Minibinder Design against a GntR Family Transcriptional Regulator

The target is a GntR family transcriptional regulator from Pseudomonadota; the sequence shown may be one domain of it.

Target sequence: MSVPTLPVAPRRRMRSLAQDVVDALSAQIQAGALRPGDKLPTETEVMVAQGVSRTVVREAISRMQASGLVETRHGIGSFVLDRVHSSVGIDPATITTIRDVLAILEVRISLESECASLAAQRATAEDLVGLRRALDAIAVAAHAGVDTVAPDYQFHLQIARVTGNRYFVEIMSQLGATLIPRARVNSAGIAGDDLDRYMARLNHEHEDIYEAIARHDPEAARAAMRTHLTKSRERLRRANEEAEGAGQAG

Starting minibinder, the first template: MRRRDREEIERIARMLFDILEEMLRELEEKEDMDEEERMIEDQIRILLLIIRRAMRKMERKELPPDKVMELLRRLERIVRQIEEEFERKERDRA

Predicted structure:
């Protein structure tokens, strides 16, 4: 019989408990006890095993989803994703703060600018159809107000695939784990007309990248991607500062 | 929203989900996918994710059913394009 935690939930205490759960589940994945495709223990099983509340377990799973370690299938459970261990030594489970995401974006800026340039040089007609489809998926999600973090990431990953260099794809797969804080910030800090304007700006940035690649202009593609990611980094930084300021003012 | 409209949304979502899952299963059984097949697989996974999230948001009343229906209609066009490309790819190998 587990003893439920009834905390006055200080921000530091809840964060630490959720990280303990993340660490425990990640260790099972690293040890091979949970393999790609395996289902995670249920929320109840994790609650009992770790001695924590359901809220703490949900936060931990949310962190693991956002870091790309697991995916949740509605009504079925959460499943371990392939590529838990990075060939480049980056452990997605350790990327948990907005500071980490901003640092990873610095790497992304350099890497993806070159991916876009190479994609512009190497794209086939079939590649361009696939990239167009990836953009359409972003637009569909955005139009319906569904979170666009995952389809946005897939557009960037597809550009890496177009380079034909599997090491860009592998590195991008690991860096994709940086998507969680942007999704949370966007959900909490942007509403109404501001959200529409934000999504329109993102769409324009994505279209600029696509068009440069489609016309086979490596320097334009490099510049468009750098501009996009630099703006994304700044938007995330500003949104985070506003969220912290709103909490302090309260 | 009428109950009939909700049932129609759920029916369309299930149809699209089933089509995508079948293609995904066939792709996952391959040992040597080329880059076009890998791109298709990735796109199928994203579309499945979008459908799941939209339906969950509708269940939680966080997304209006008319927005969900519009999303499904647009997804249907994308799924049809993928299905045609997938079938063409399979015929070319036969």

The structures and the effects described here were all computed, by predicting each complex and scoring its interface; none was measured.

1. The first design made four swaps in the starting binder: R56F and K57R on helix 2, and K67F and E85V on helix 3. Predicted affinity was far lower, so the template stayed as it was. In the template, K67 hydrogen-bonded through its side chain to the backbone of the target's H143, and E85 formed a salt bridge with the target's R133. R56 had no steady contact, and K57 only brushed G145. The variant could not be placed reliably, so its new contacts are unknown. Losing the charges at 67 and 85 probably hurt, though the four swaps cannot be separated.

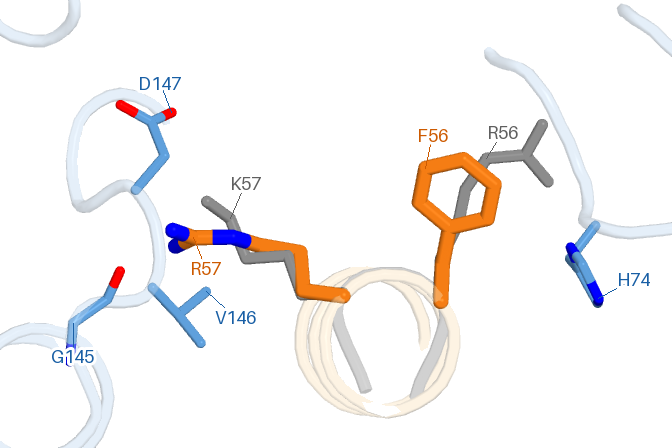
Binder swaps R56F and K57R, with old side chains in gray, new ones in orange and the target's H74, G145, V146 and D147 in blue. Throughout, dashed lines are the polar contacts of just the one model drawn; the text goes by what most predictions agree on, which may be fewer bonds.

2. The second design combined Q43N and I46F on helix 2 with E70D on helix 3. It was expected to reduce affinity greatly, and the template was kept. Q43 had hydrogen-bonded to the target's R133 and to the backbone of G130, I46 had packed against A150, P151 and Q154, and E70 had hydrogen-bonded to H143. No trustworthy pose emerged for the variant. One possible reason is that phenylalanine was too bulky where isoleucine had fitted, but the trio was tested only together.

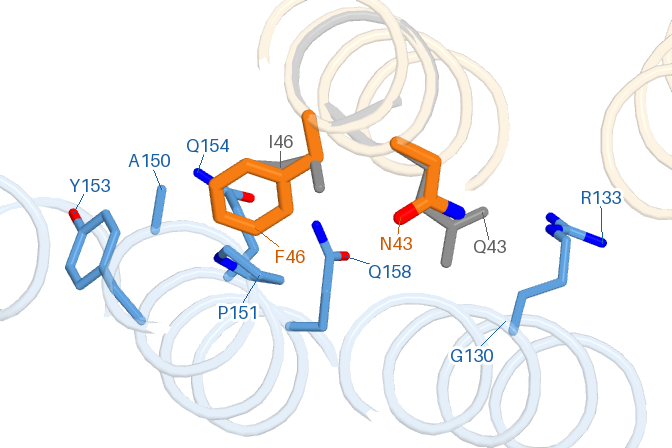
Binder swaps Q43N and I46F beside the target's G130, R133, A150, P151, Y153, Q154 and Q158.

3. Next came R38K/M39G, two neighbors on helix 2. Predicted affinity was far higher, and both swaps were carried into the new template. K38, like R38 before it, made only slight contact with the target's R161. M39 had packed on G130 and Q158; G39 gave that up and lay lightly against Q154, Q158 and R161. Nearby, the binder's D42 gained packing on Q154. These modest changes do not explain so large a gain, nor do they show which swap mattered.

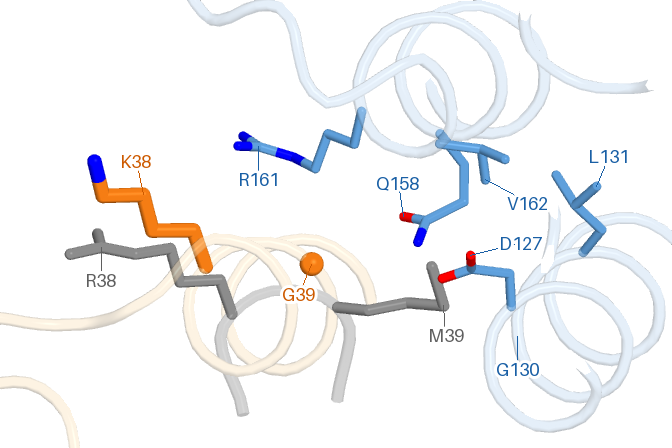
Binder swaps R38K and M39G near the target's D127, G130, L131, Q158, R161 and V162.

4. Three swaps were then added: L27A on helix 1, E36R on helix 2 and I82L on helix 3. Predicted affinity was higher, and all three joined the template. E36 had made only a glancing contact with the target's E126, whereas R36 formed a salt bridge with D127. L82 packed on R133 just as I82 had, and position 27 had no steady contact either way. The pose also shifted: the backbone of G39 now hydrogen-bonded to Q158, and D42 to Q154. A positive charge probably suits this acidic patch better than a negative one, although the swaps came as a set.

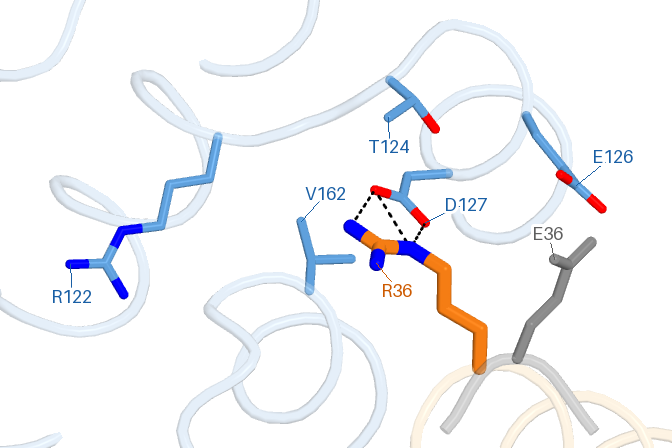
Binder swap E36R near the target's R122, T124, E126, D127 and V162.

5. The fifth design carried E21I on helix 1, K38M on helix 2, and K67M and L75K on helix 3. It was expected to reduce affinity sharply, so the template was unchanged. E21 had touched nothing steadily and K38 had only grazed R161, but K67 had held the backbone of H143 and L75 had packed on the target's V140. The variant yielded no dependable pose. Placing a charge at 75, against a greasy valine, may have contributed, as may the loss of the lysine at 67.

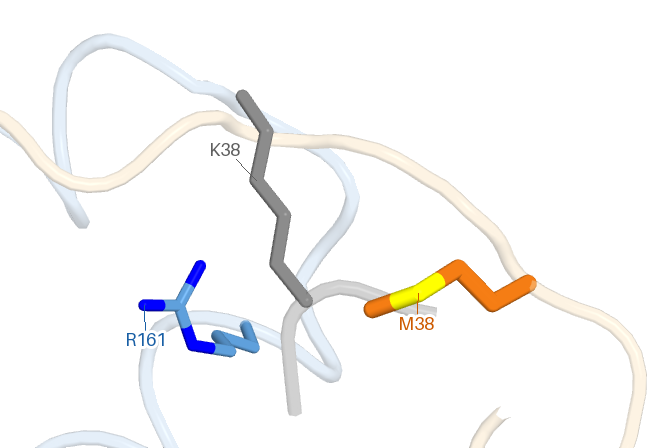
Binder swap K38M beside the target's R161.

6. Q43D on helix 2 was paired with I78L on helix 3. Predicted affinity was lower, and neither swap was kept. D43 exchanged the hydrogen bonds of Q43 to R133 and the G130 backbone for a salt bridge with R133 and a hydrogen bond to Q158. L78 packed on the target's D136 and A137, where I78 had packed on R133 and D136. D42 lost its hydrogen bond to Q154. An acid facing an arginine is sensible chemistry, so the contacts leave the cause of the decline unsettled.

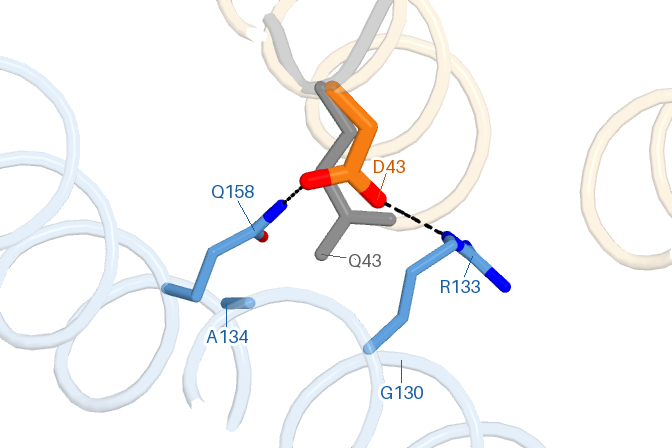
Binder swap Q43D near the target's G130, R133, A134 and Q158.

7. Q43D returned, this time with R53Q on helix 2 and L71V and R77A on helix 3. Predicted affinity was higher, and all four swaps entered the template. D43 again formed a salt bridge with R133, now with hydrogen bonds to both Q154 and Q158. Q53 replaced a salt bridge to D147 with a side-chain hydrogen bond to that residue's backbone, while keeping its packing on V146. V71 kept contact with A144 but lost V140, and position 77 touched nothing steadily. The pose shifted, bringing K57 against V146 and K67 against H143. The acid at 43 probably helped by pairing with R133, but its companions may have mattered too.

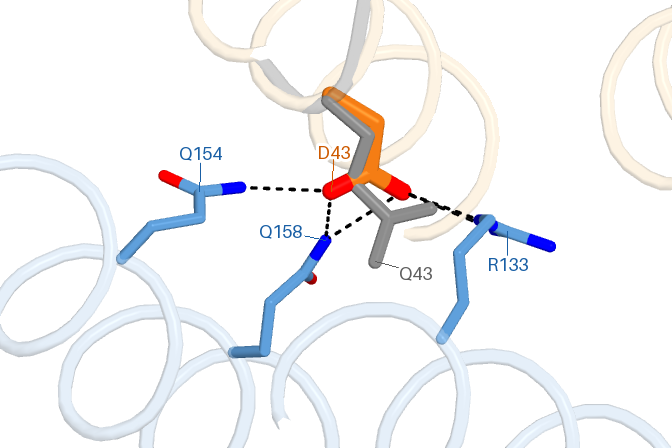
Binder swap Q43D near the target's R133, Q154 and Q158.

8. E35Q and G39W, both on helix 2, were tried next. Predicted affinity was essentially unchanged, and the template stayed. Q35 kept a hydrogen bond to R161 in place of E35's salt bridge. W39 packed broadly on D127, G130, L131, Q158, R161 and V162, but the hydrogen bond from the backbone of G39 to Q158 was gone, as were those from D43 to Q154 and Q158. The large aromatic surface may simply have offset the lost polar contacts.

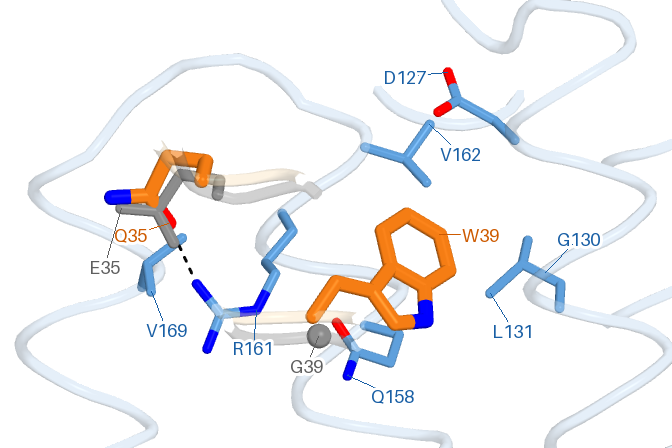
Binder swaps E35Q and G39W near the target's D127, G130, L131, Q158, R161, V162 and V169.

9. This design joined G39M, I46V and L49E on helix 2 with V71Y on helix 3. Predicted affinity was far lower, and the template was retained. The binder settled in a different pose: M39 packed on the target's R54, V46 lay near T44, and positions 49 and 71 had no steady contacts. Gone were I46's packing on A150, P151 and Q154 and V71's on A144. Tyrosine is much larger than valine and may not have fitted beside A144, but no single swap can be blamed.

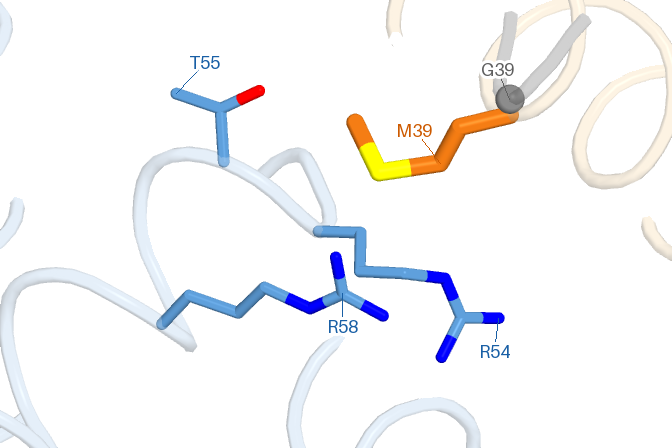
Binder swap G39M near the target's R54, T55 and R58.

10. D43I on helix 2, L63R in the loop and E70K on helix 3 formed the next set. The combination was expected to reduce affinity greatly, and nothing was carried forward. D43 had bridged to R133 and hydrogen-bonded to Q154 and Q158, L63 had packed on A144, and E70 had hydrogen-bonded to H143. The variant had no pose firm enough to interpret. Isoleucine cannot replace the charge or hydrogen bonds of D43, which is a likely part of the loss.

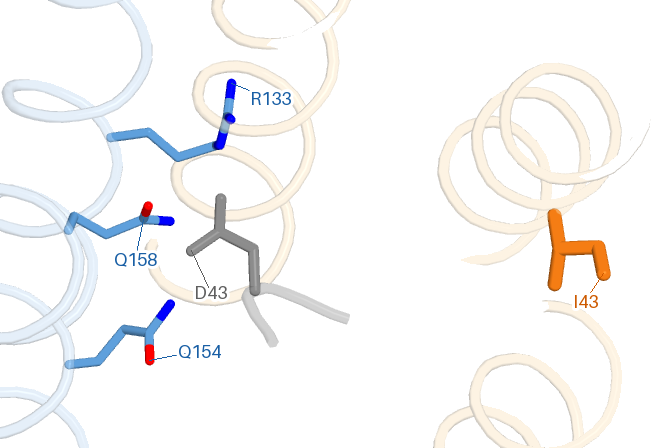
Binder swap D43I near the target's R133, Q154 and Q158.

11. R36M on helix 2 was combined with I78L on helix 3. Predicted affinity barely differed, so the template remained. R36 had formed salt bridges with E126 and D127 and a hydrogen bond to T124; M36 only packed on the two acids. L78 traded contact with R133 for contact with A137, and Q53 lost its hydrogen bond to the backbone of D147. The contacts suggest a loss that the overall prediction did not show.

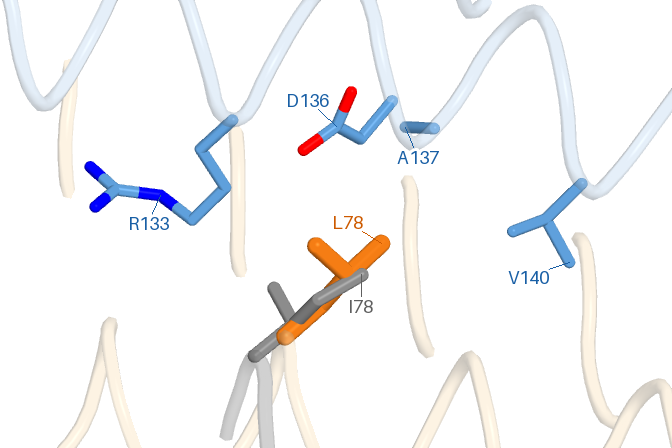
Binder swap I78L near the target's R133, D136, A137 and V140.

12. E35Q, L49S and K57R on helix 2 were joined by Q81D on helix 3. Predicted affinity was much the same, and the template was not replaced. Q35 hydrogen-bonded to R161, R57 held the backbone of A144 where K57 had held that of G145, and D81 formed a salt bridge with R133 where Q81 had hydrogen-bonded. S49 lost only a faint contact with D147 and A150. The balance probably reflects polar contacts being exchanged for similar ones.

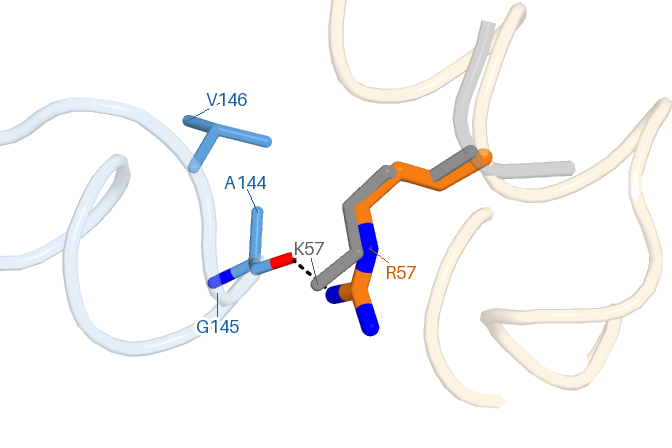
Binder swap K57R near the target's A144, G145 and V146.

13. L47S on helix 2 was tested with R74V and Q81F on helix 3. Predicted affinity fell far below that of the template, which was kept. F81 packed on V129 and R133 but lost Q81's hydrogen bond to R133. V74 still packed on V140, and S47 lost a slight contact with A137. As the pose shifted, D43 lost its salt bridge with R133 and K67 its hydrogen bond to the backbone of H143. Those polar losses probably account for part of the drop.

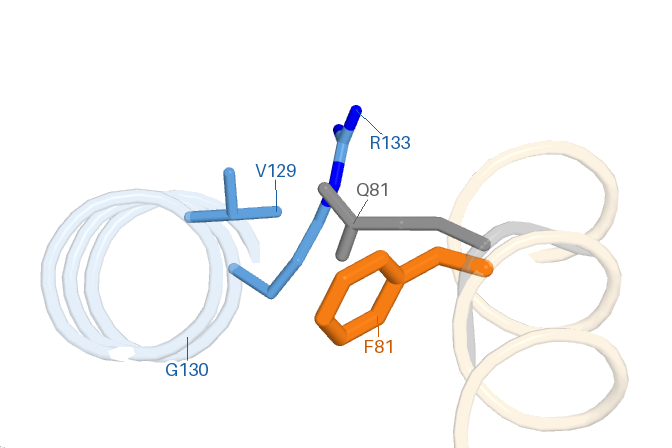
Binder swap Q81F near the target's V129, G130 and R133.

14. The last design brought together E35A on helix 2 and K67R, L75S and R88F on helix 3. Predicted affinity was lower, and the template stood. A35 could only brush R161, and S75 only brushed V140. R67 preserved K67's contacts with H143, while F88 lost a faint touch on E126. R36 also lost its salt bridge with D127. Alanine cannot pair with an arginine, so E35A is a plausible contributor, alongside the weakened packing at 75.

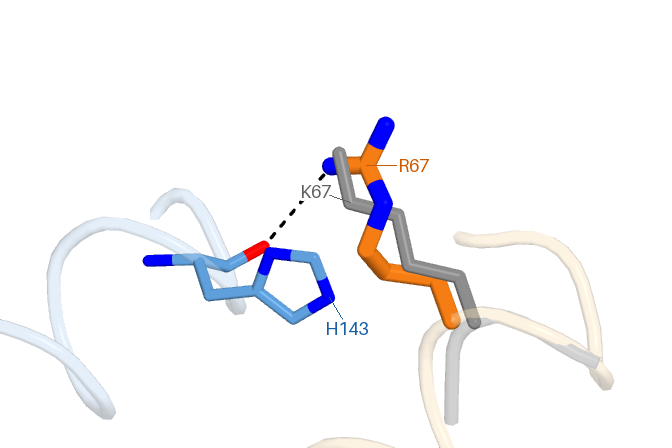
Binder swap K67R beside the target's H143.

The overall best was the seventh design, with predicted affinity far higher than the starting binder's. It carries L27A, E36R, R38K, M39G, Q43D, R53Q, L71V, R77A and I82L.

Final binder: MRRRDREEIERIARMLFDILEEMLREAEEKEDMDEREKGIEDDIRILLLIIRQAMRKMERKELPPDKVMEVLRRLEAIVRQLEEEFERKERDRA

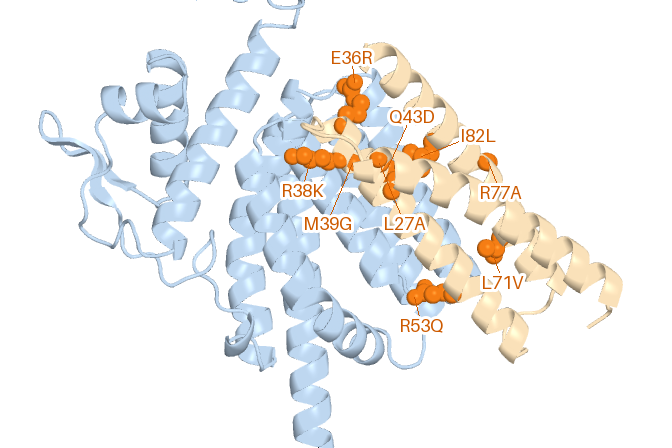
The whole final complex, with the target in pale blue, the binder in pale orange and the side chains that differ from the start as orange spheres.

What this target wants from a binder

The predictions favor a binder whose helices 2 and 3 match the target's charges and keep small greasy contacts between them. On helix 2, position 43 should carry a polar or acidic side chain for R133; aspartate served in the best design, though not in every combination. Position 35 favors glutamate or glutamine for R161, and alanine looks weaker. At 36, arginine suits E126 and D127, though methionine was tolerated in one pairing. Glycine at 39 accompanied the largest gain, yet tryptophan held level, so small size is not a firm rule. Isoleucine at 46 is the safe choice beside A150 and P151.

On helix 3, position 67 wants a lysine, or perhaps an arginine, to hold the backbone of H143, and glutamate at 70 complements it. Position 75 should stay greasy against V140, and 71 should stay modest in size beside A144. Glutamine or aspartate at 81 and glutamate at 85 suit R133. The choices to avoid are greasy replacements at 43, 67 and 85, and polar or charged ones at 75. Most of these warnings come from swaps made together, so they are leanings rather than proven rules.